# Swaps in a minibinder against an NlpE-like protein

The binder covers a patch of β-strands and flanking loops on an NlpE-like protein from Sphingomonadales. Aromatic and aliphatic side chains line the strands, while the loops carry many polar and charged groups.

Target, possibly one domain of the protein: MRRAAILLGALAAASCGGAGGPAPRPLATNVSAARPLAELPQQDLQQGQCGMALWQRTEPARRIAFVLDEPATIRIVDDGKVIVLARTASEGDPVVRHAPVQRFAGAGHSVTIDVRMEQREGLTAGAIIPEGTLTSQSARGSVVLPVFGLIGCR

Starting minibinder, 69 residues: MRRYEVEVDGDVVTVRVDDREYRFEVSDGSIEARMEGDLVIEILRFGERGIVNVLIYDLDGRELAAFKR

Here is the predicted structure of the unmutated complex.
């Protein structure tokens, strides 16, 4: 004696979708939009340096660059390694030894920062960067990243 | 209207905003920041005397609070 149990499938019709639109498709993300900069570890200032730290405006924010006034350089992460690029140009009046527009090149990269700097009474020997952009160009592509940051002098 | 508190214990800087707590590990001579919702929290740590500046801004750069510890 064998019981064949035929199960009637209860189709739980899913879901009044309350949540937004359809999931993004891979093609909607554009294959040429490479992830250009990884997180940079915390950087230290030496005595007599003024450093500018920049975070990409994301949640969570990611530190992507560190700019020194002397030597005039920027540090970024490329392909899992910290690289150092020399400043090749600057434009605008400096605030805490940093120009609002600075250009860097080396190791097959060029980087431009363009930032708004504001001194604050509560911030001795420094400035905030409430907004700006970092443009990175390399063989892997070009991106423009919105940034915020802080300048401090040790 | 928001309540801001800052506590420093060694390299750990704790920033409290109402019911939320944000912990930062900031070594001497370092700069840290975090963007949390509508807040930007920025920390400068300089000098052997342990002076820590904490700056809290909205997304437009308007100062909400500032501390020295």
């Amino acid at each position: 004696m064998r019981r064949a149990a035929i199960l009637l499938g209860a189709l739980a019709a899913a879901s009044c979708g309350g949540a937004g639109g359809p999931a993004p498709r891979p093609l909607a993300t554009n294959v040429s939009a490479a992830r250009p900069l990884a997180e940079l570890p915390q950087q230290d200032l030496q005595q007599g340096q003024c450093g500018m730290a920049l975070w990409q405006r994301t949640e969570p924010a990611r530190r992507i660059a560190f700019v020194l006034d002397e030597p005039a350089t920027i540090r970024i992460v490329d392909d899992g390694k910290v690289i150092v690029l020399a400043r090749t140009a600057s434009e605008g009046d400096p605030v805490v030894r940093h120009a609002p527009v600075q250009r860097f090149a080396g190791a097959g990269h060029s980087v431009t920062i363009d930032v708004r700097m504001e001194q604050r009474e509560g911030l001795t020997a420094g400035a905030i960067i409430p907004e700006g952009t970092l443009t990175s160009q390399s063989a892997r592509g070009s991106v423009v990243l919105p940034v915020f940051g802080l300048i401090g002098c040790r | 209207m928001r309540r801001y508190e800052v506590e420093v214990d060694g390299d750990v800087v704790t920033v409290r905003v109402d019911d939320r707590e944000y912990r930062f590990e900031v070594s001497d001579g370092s700069i840290e920041a975090r963007m949390e919702g509508d807040l930007v929290i920025e920390i400068l740590r300089f000098g052997e005397r342990g002076i820590v500046n904490v700056l809290i801004y909205d997304l437009d750069g308007r100062e909400l609070a500032a501390f020295k510890r």

All structures and binding outcomes here are computed, and none is measured. Each candidate is made from the incumbent, the best design so far, and compared with it. Swaps always refer to binder residues.

## I31L and R45K

I31L with R45K is predicted to be beneficial, and this candidate becomes the incumbent. On the binder's fourth strand, L31 keeps isoleucine's packing against target A53 and L150 and its backbone hydrogen bond to R63, but leaves W55. Binder position 45 has no steady contact either way. Elsewhere, binder L55 gains target R120, and binder D28 loses its salt bridge to target R154. Leucine may fit better, but neither swap is isolated.

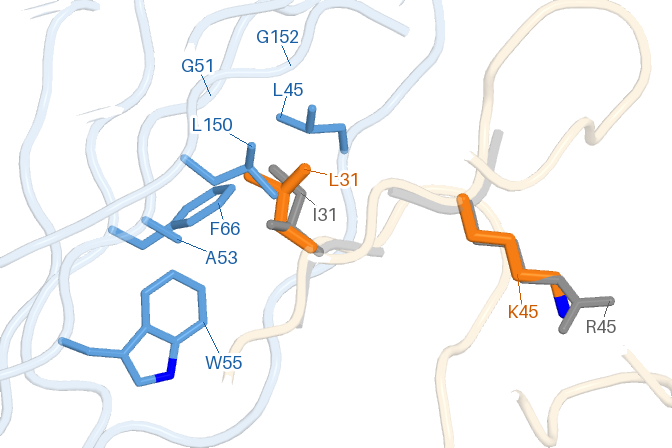
I31L and R45K, with old side chains gray, new ones orange, and target residues including A53, W55 and L150 blue. Throughout, dashed lines are the polar contacts of just the one model drawn; the discussion ignores those that don't recur across predictions.

## S30Y and E32L

With S30Y and E32L, computed binding goes down sharply. In the incumbent, both fourth-strand residues hydrogen-bond to target Q42, while S30 also bonds to target D44 and E32 pairs with target R63. The candidate cannot be placed reliably. Bulkier, more hydrophobic groups plausibly disrupt this polar network.

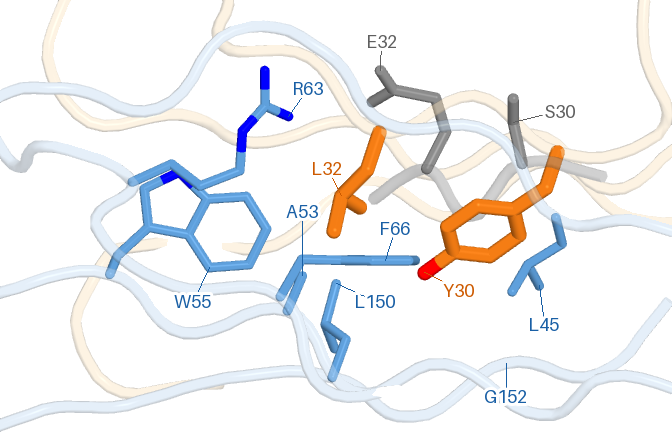
S30Y and E32L, with target L45, W55 and R63.

## A33S, G37A and E42P

Together, A33S, G37A and E42P are predicted to be severely damaging. Beforehand, binder A33 rests against target W55 and F148, loop residue G37 grazes target E59, and E42 lies against target L150. No dependable pose emerges afterward. Proline could break the fifth strand's backbone hydrogen bonding, though the other swaps may share the blame.

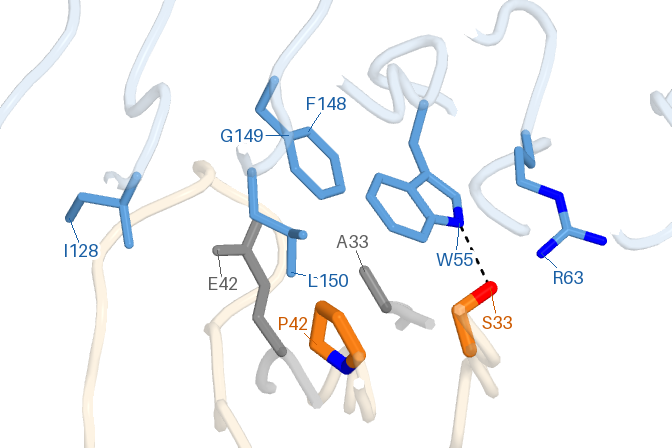
E42P and A33S, with target W55, F148 and L150.

## K68L

K68L is predicted to be neutral, so the incumbent stays. The seventh-strand lysine hydrogen-bonds to target T124, which leucine only brushes. Binder E63 also loses its salt bridge to target R120. New contacts may compensate: binder N53 bonds to the target's T124 backbone, and binder A66 meets target G122.

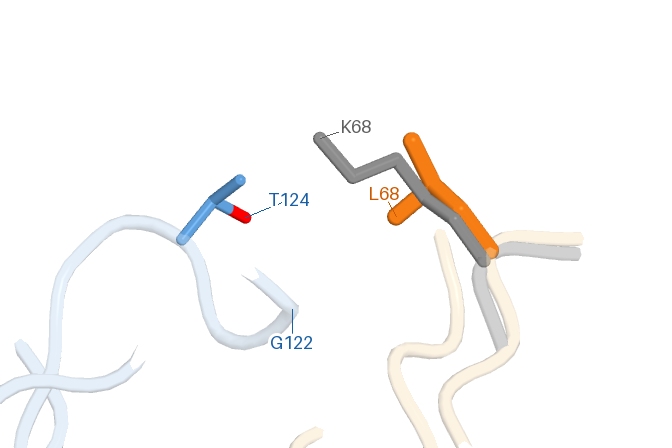
K68L, with target G122 and T124.

## N53A

Computed binding drops steeply with N53A. The sixth-strand asparagine sits against target L123, and with alanine the binder has no reliable placement. This lone swap suggests that a methyl group lacks the reach or polarity to hold that target loop.

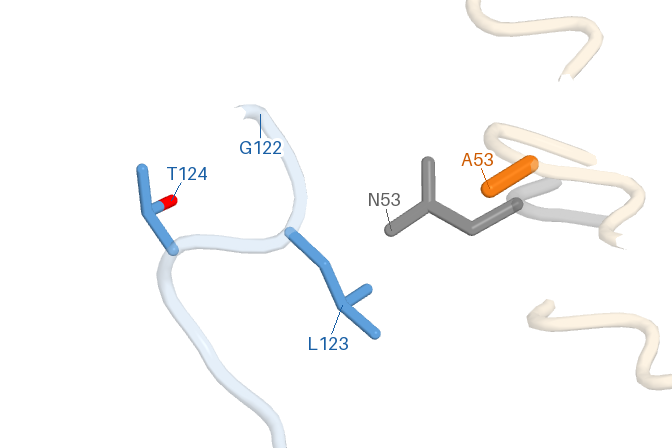
N53A, with target G122, L123 and T124.

## D28Q, E32Y and L59W

The combination of D28Q, E32Y and L59W is predicted to be deleterious. Binder Y32 keeps a hydrogen bond to target Q42 and packs there, but cannot replace glutamate's salt bridge to target R63. In the binder's loops, Q28 stays marginal and W59 settles against target R57. That added packing apparently fails to offset the losses, which include backbone bonds from binder E25 and S27 to target Q42.

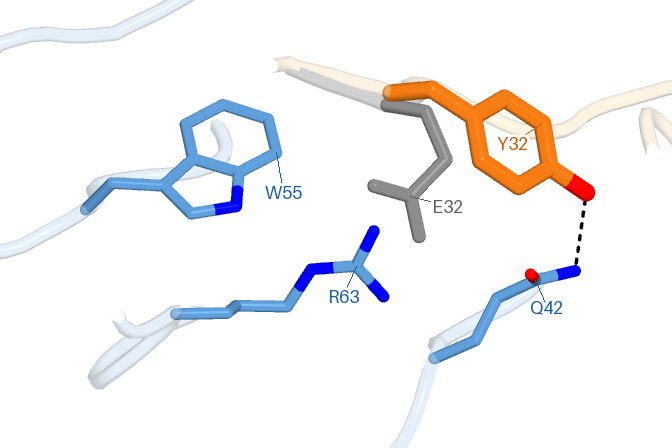
E32Y, with target Q42, W55 and R63.

## A33S

On its own, A33S is predicted to be strongly deleterious. Serine keeps alanine's contact with target W55 but loses F148, and binder E25 and S30 lose their bonds to target Q42. A hydroxyl is probably costly to bury against these aromatic rings. This swap could be enough to explain the earlier loss alongside G37A and E42P.

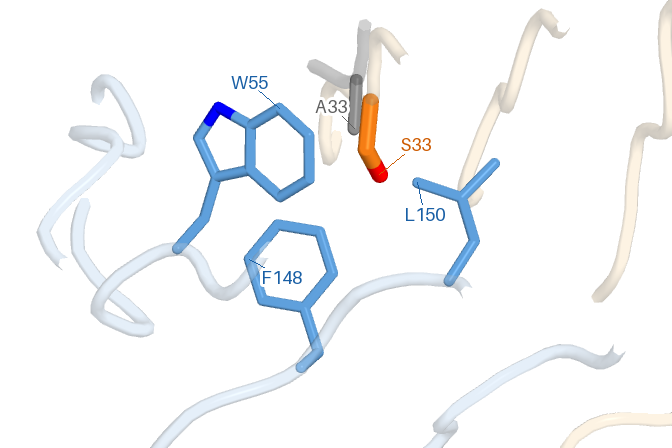
A33S, with target W55, F148 and L150.

## S30L, F46I and Y57M

Under S30L, F46I and Y57M, computed binding falls far below the incumbent's. Binder L30 trades serine's hydrogen bonds for packing against target L45. On the fifth strand, F46 had covered target L45, G152, C153 and R154, whereas I46 makes no lasting contact. Binder M57 still meets target I128. The lost ring and lost polar bonds are both plausible causes.

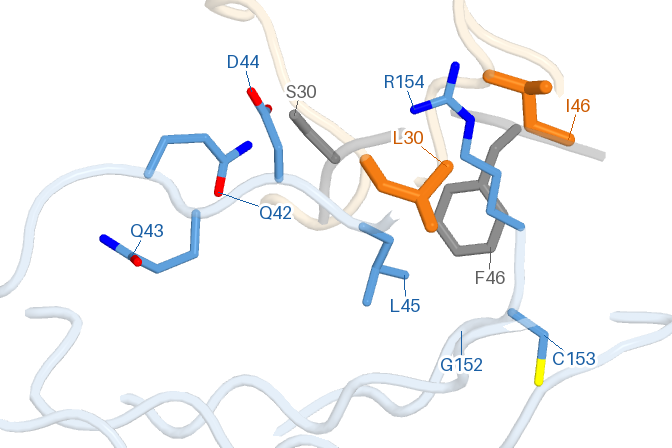
S30L and F46I, with target Q42, D44, L45 and R154.

## A33S and L55E

Pairing A33S with L55E is predicted to be very damaging. The incumbent's sixth-strand L55 leans on target R120 and L123, while the candidate's pose is uncertain. Glutamate might pair with arginine, but it would also put charge beside leucine. Since A33S is already costly, the effect of L55E remains unresolved.

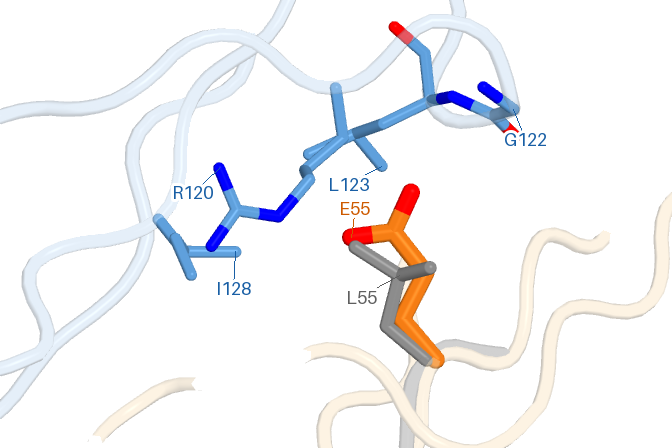
L55E laid onto the earlier design's pose, with target R120, L123 and I128.

## F46S

F46S sends computed binding down by a wide margin. Serine holds none of the ring's contacts with target L45 and G152 through R154. The binder shifts, and its E25 and S27 lose their bonds to target Q42. The phenylalanine thus appears to anchor this end of the interface, consistent with the loss in the candidate carrying F46I.

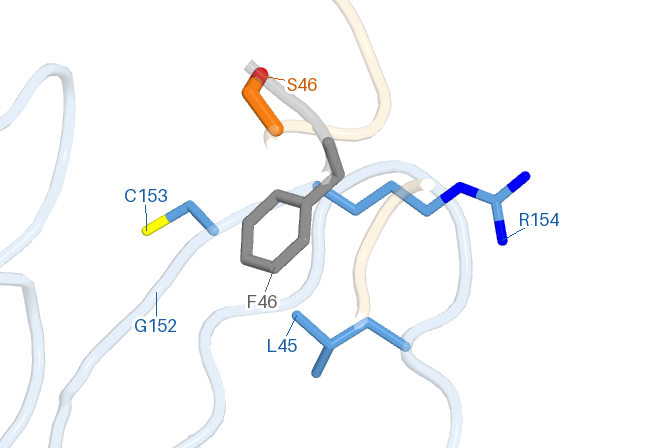
F46S, with target L45, G152, C153 and R154.

## E48D

E48D is predicted to be advantageous and is carried forward. The loop glutamate has no steady partner, but aspartate forms a salt bridge with target R154. The charge is unchanged, so the shorter side chain presumably positions it better. Binder S30 also gains bonds to the target backbone at Q43 and L45, while binder E25, S27 and G29 lose their backbone bonds to the target.

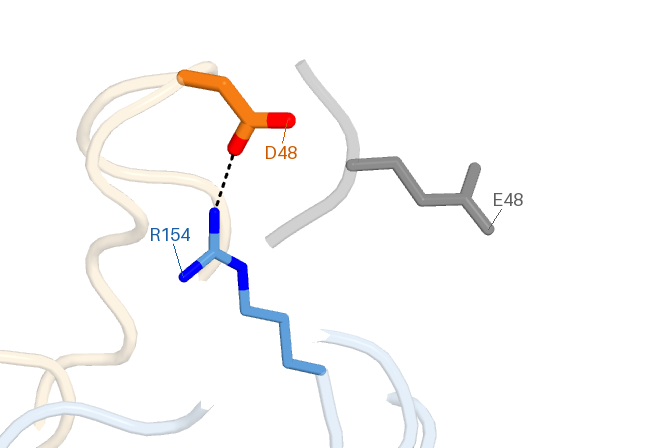
E48D and target R154, with the old binder laid onto the new pose.

## G10D, E42T and G47P

With G10D, E42T and G47P, computed binding goes up, giving a new incumbent. Binder T42 lies against target L150 as glutamate did, and an uncharged, strand-favoring residue may suit that hydrophobic neighbor better. In the binder's loops, neither D10 nor P47 holds a contact, although G47 had skimmed target R154. Replacing glycines could stiffen those loops. The backbone bonds of binder E25, S27 and G29 return as S30's recent gains disappear. No single swap can take the credit.

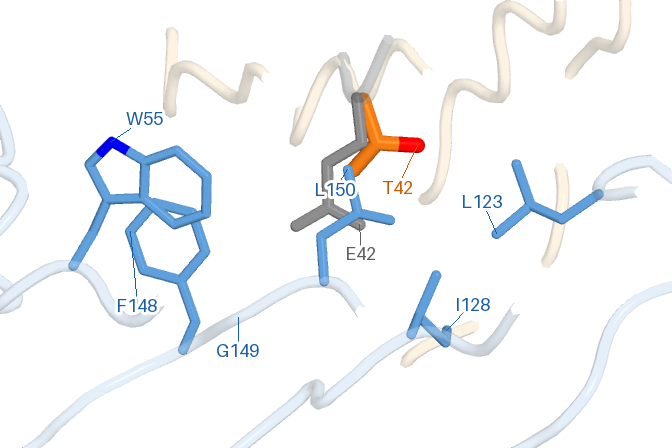
E42T, with target W55, L123, F148 and L150.

## A33S, L55F and E63R

A33S, L55F and E63R are jointly predicted to be highly deleterious. In the incumbent, A33 meets target W55, L55 meets target R120 and L123, and loop residue E63 lightly touches target R120 through G122. The candidate gives no trustworthy pose. Crowding by phenylalanine or repulsion between arginines is possible, but A33S may suffice.

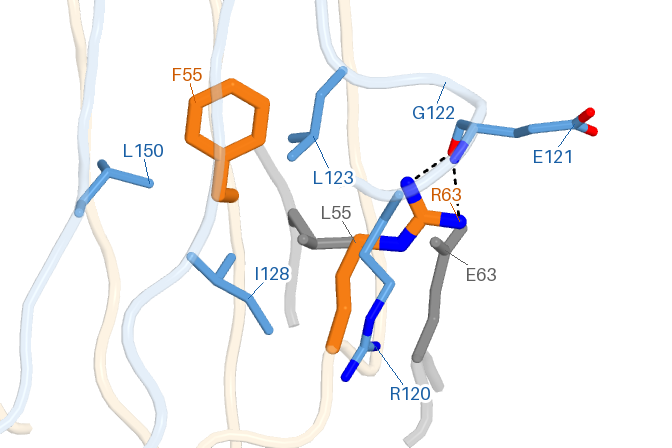
L55F and E63R, with target R120, E121 and L123.

## S30N

S30N is predicted to be tolerated, with no clear gain, and is not kept. Asparagine preserves serine's packing against target Q42 and its bond to D44, and bonds to the Q43 backbone instead of Q42. Binder S27 loses a bond to target Q42. A modest polar side chain seems able to keep this network largely working.

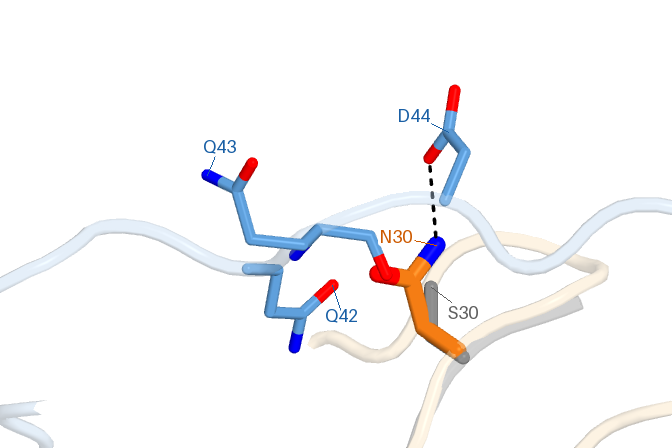
S30N, with target Q42, Q43 and D44.

## L31I, M35F and L55Q

Computed binding goes down heavily with L31I, M35F and L55Q. The incumbent's L31 nestles among target L45, A53, L150 and I151, its fourth-strand M35 meets target F148, and its L55 meets target R120 and L123. Changes in branching, bulk and polarity could each disturb this packing, but without a credible pose the cause stays open.

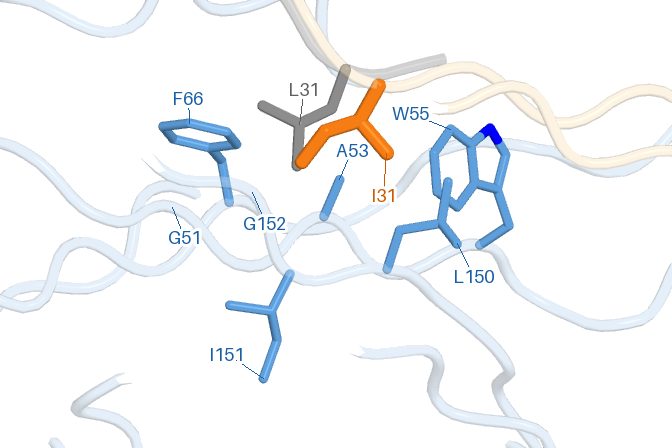
L31I, with target A53, W55, L150 and I151.

## V26M

V26M leaves computed binding about level, and the incumbent stands. Either loop side chain only grazes target Q42, which may explain the indifference. Binder S30 loses its bond to target D44 without evident cost.

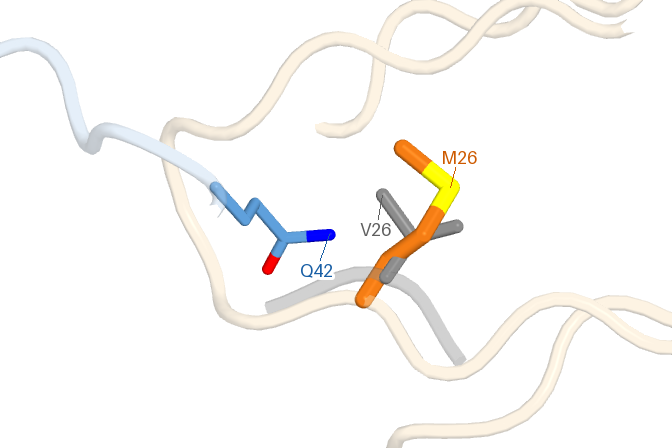
V26M, with target Q42.

## Y57I and E63Y

The pair Y57I and E63Y is predicted to be damaging. On the sixth strand, Y57 spans target I128 and P130, whereas isoleucine reaches only I128. Binder Y63 remains at the fringe of target R120, and binder K68 loses its bond to the target's E121 backbone. Reduced coverage may contribute, though the swaps are not separated.

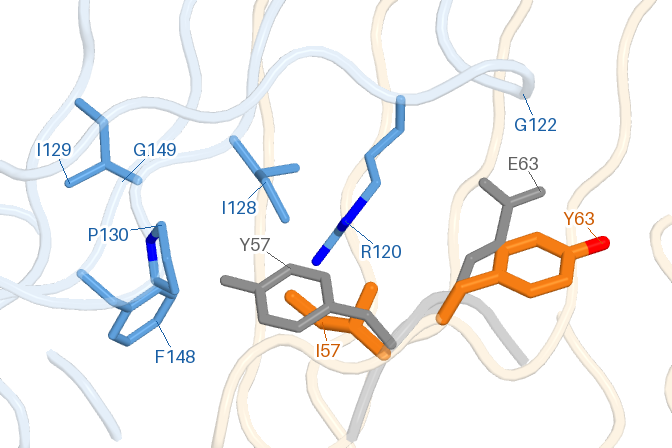
Y57I and E63Y, with target R120, I128 and P130.

## The resulting design and the target's preferences

The best design carries G10D, I31L, E42T, R45K, G47P and E48D. Its predicted binding is far better than the starting design's, and its interface is modelled with confidence.

Final sequence: MRRYEVEVDDDVVTVRVDDREYRFEVSDGSLEARMEGDLVITILKFPDRGIVNVLIYDLDGRELAAFKR

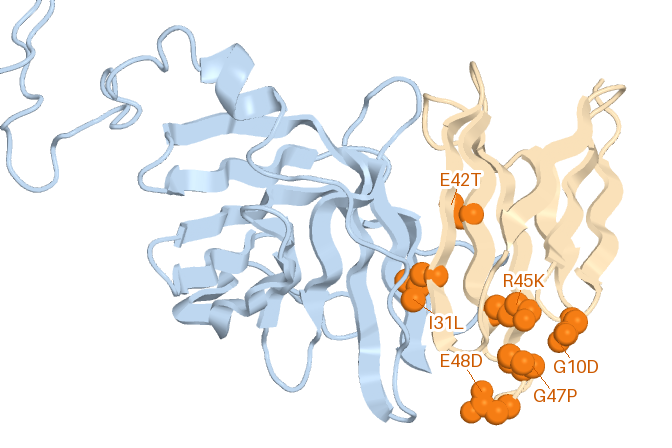
The whole final complex, with the target pale blue, the binder pale orange, and side chains that differ from the start as orange spheres.

The predictions favor a closely fitted hydrophobic center with polar edges. Single swaps give the clearest guidance: a small nonpolar A33 against target W55, an aromatic F46 over target L45 and G152 through R154, N53 against the target's L123 and T124, and a short acidic D48 beside target R154.

Combined swaps give more tentative support to binder L31 and T42 around target L150, M35 against target F148, L55 against target R120 and L123, and Y57 across target I128 and P130. At the polar edge, the models favor serine or asparagine at binder position 30, near target Q42 and D44, and an acidic E32 facing target R63. Binder positions 26 and 68 show some latitude.

The predictions argue most directly against serine at binder position 33 and against trimming F46 or N53. Less certainly, they discourage large hydrophobic replacements at binder positions 30 and 32, where the target offers hydrogen bonds and charge.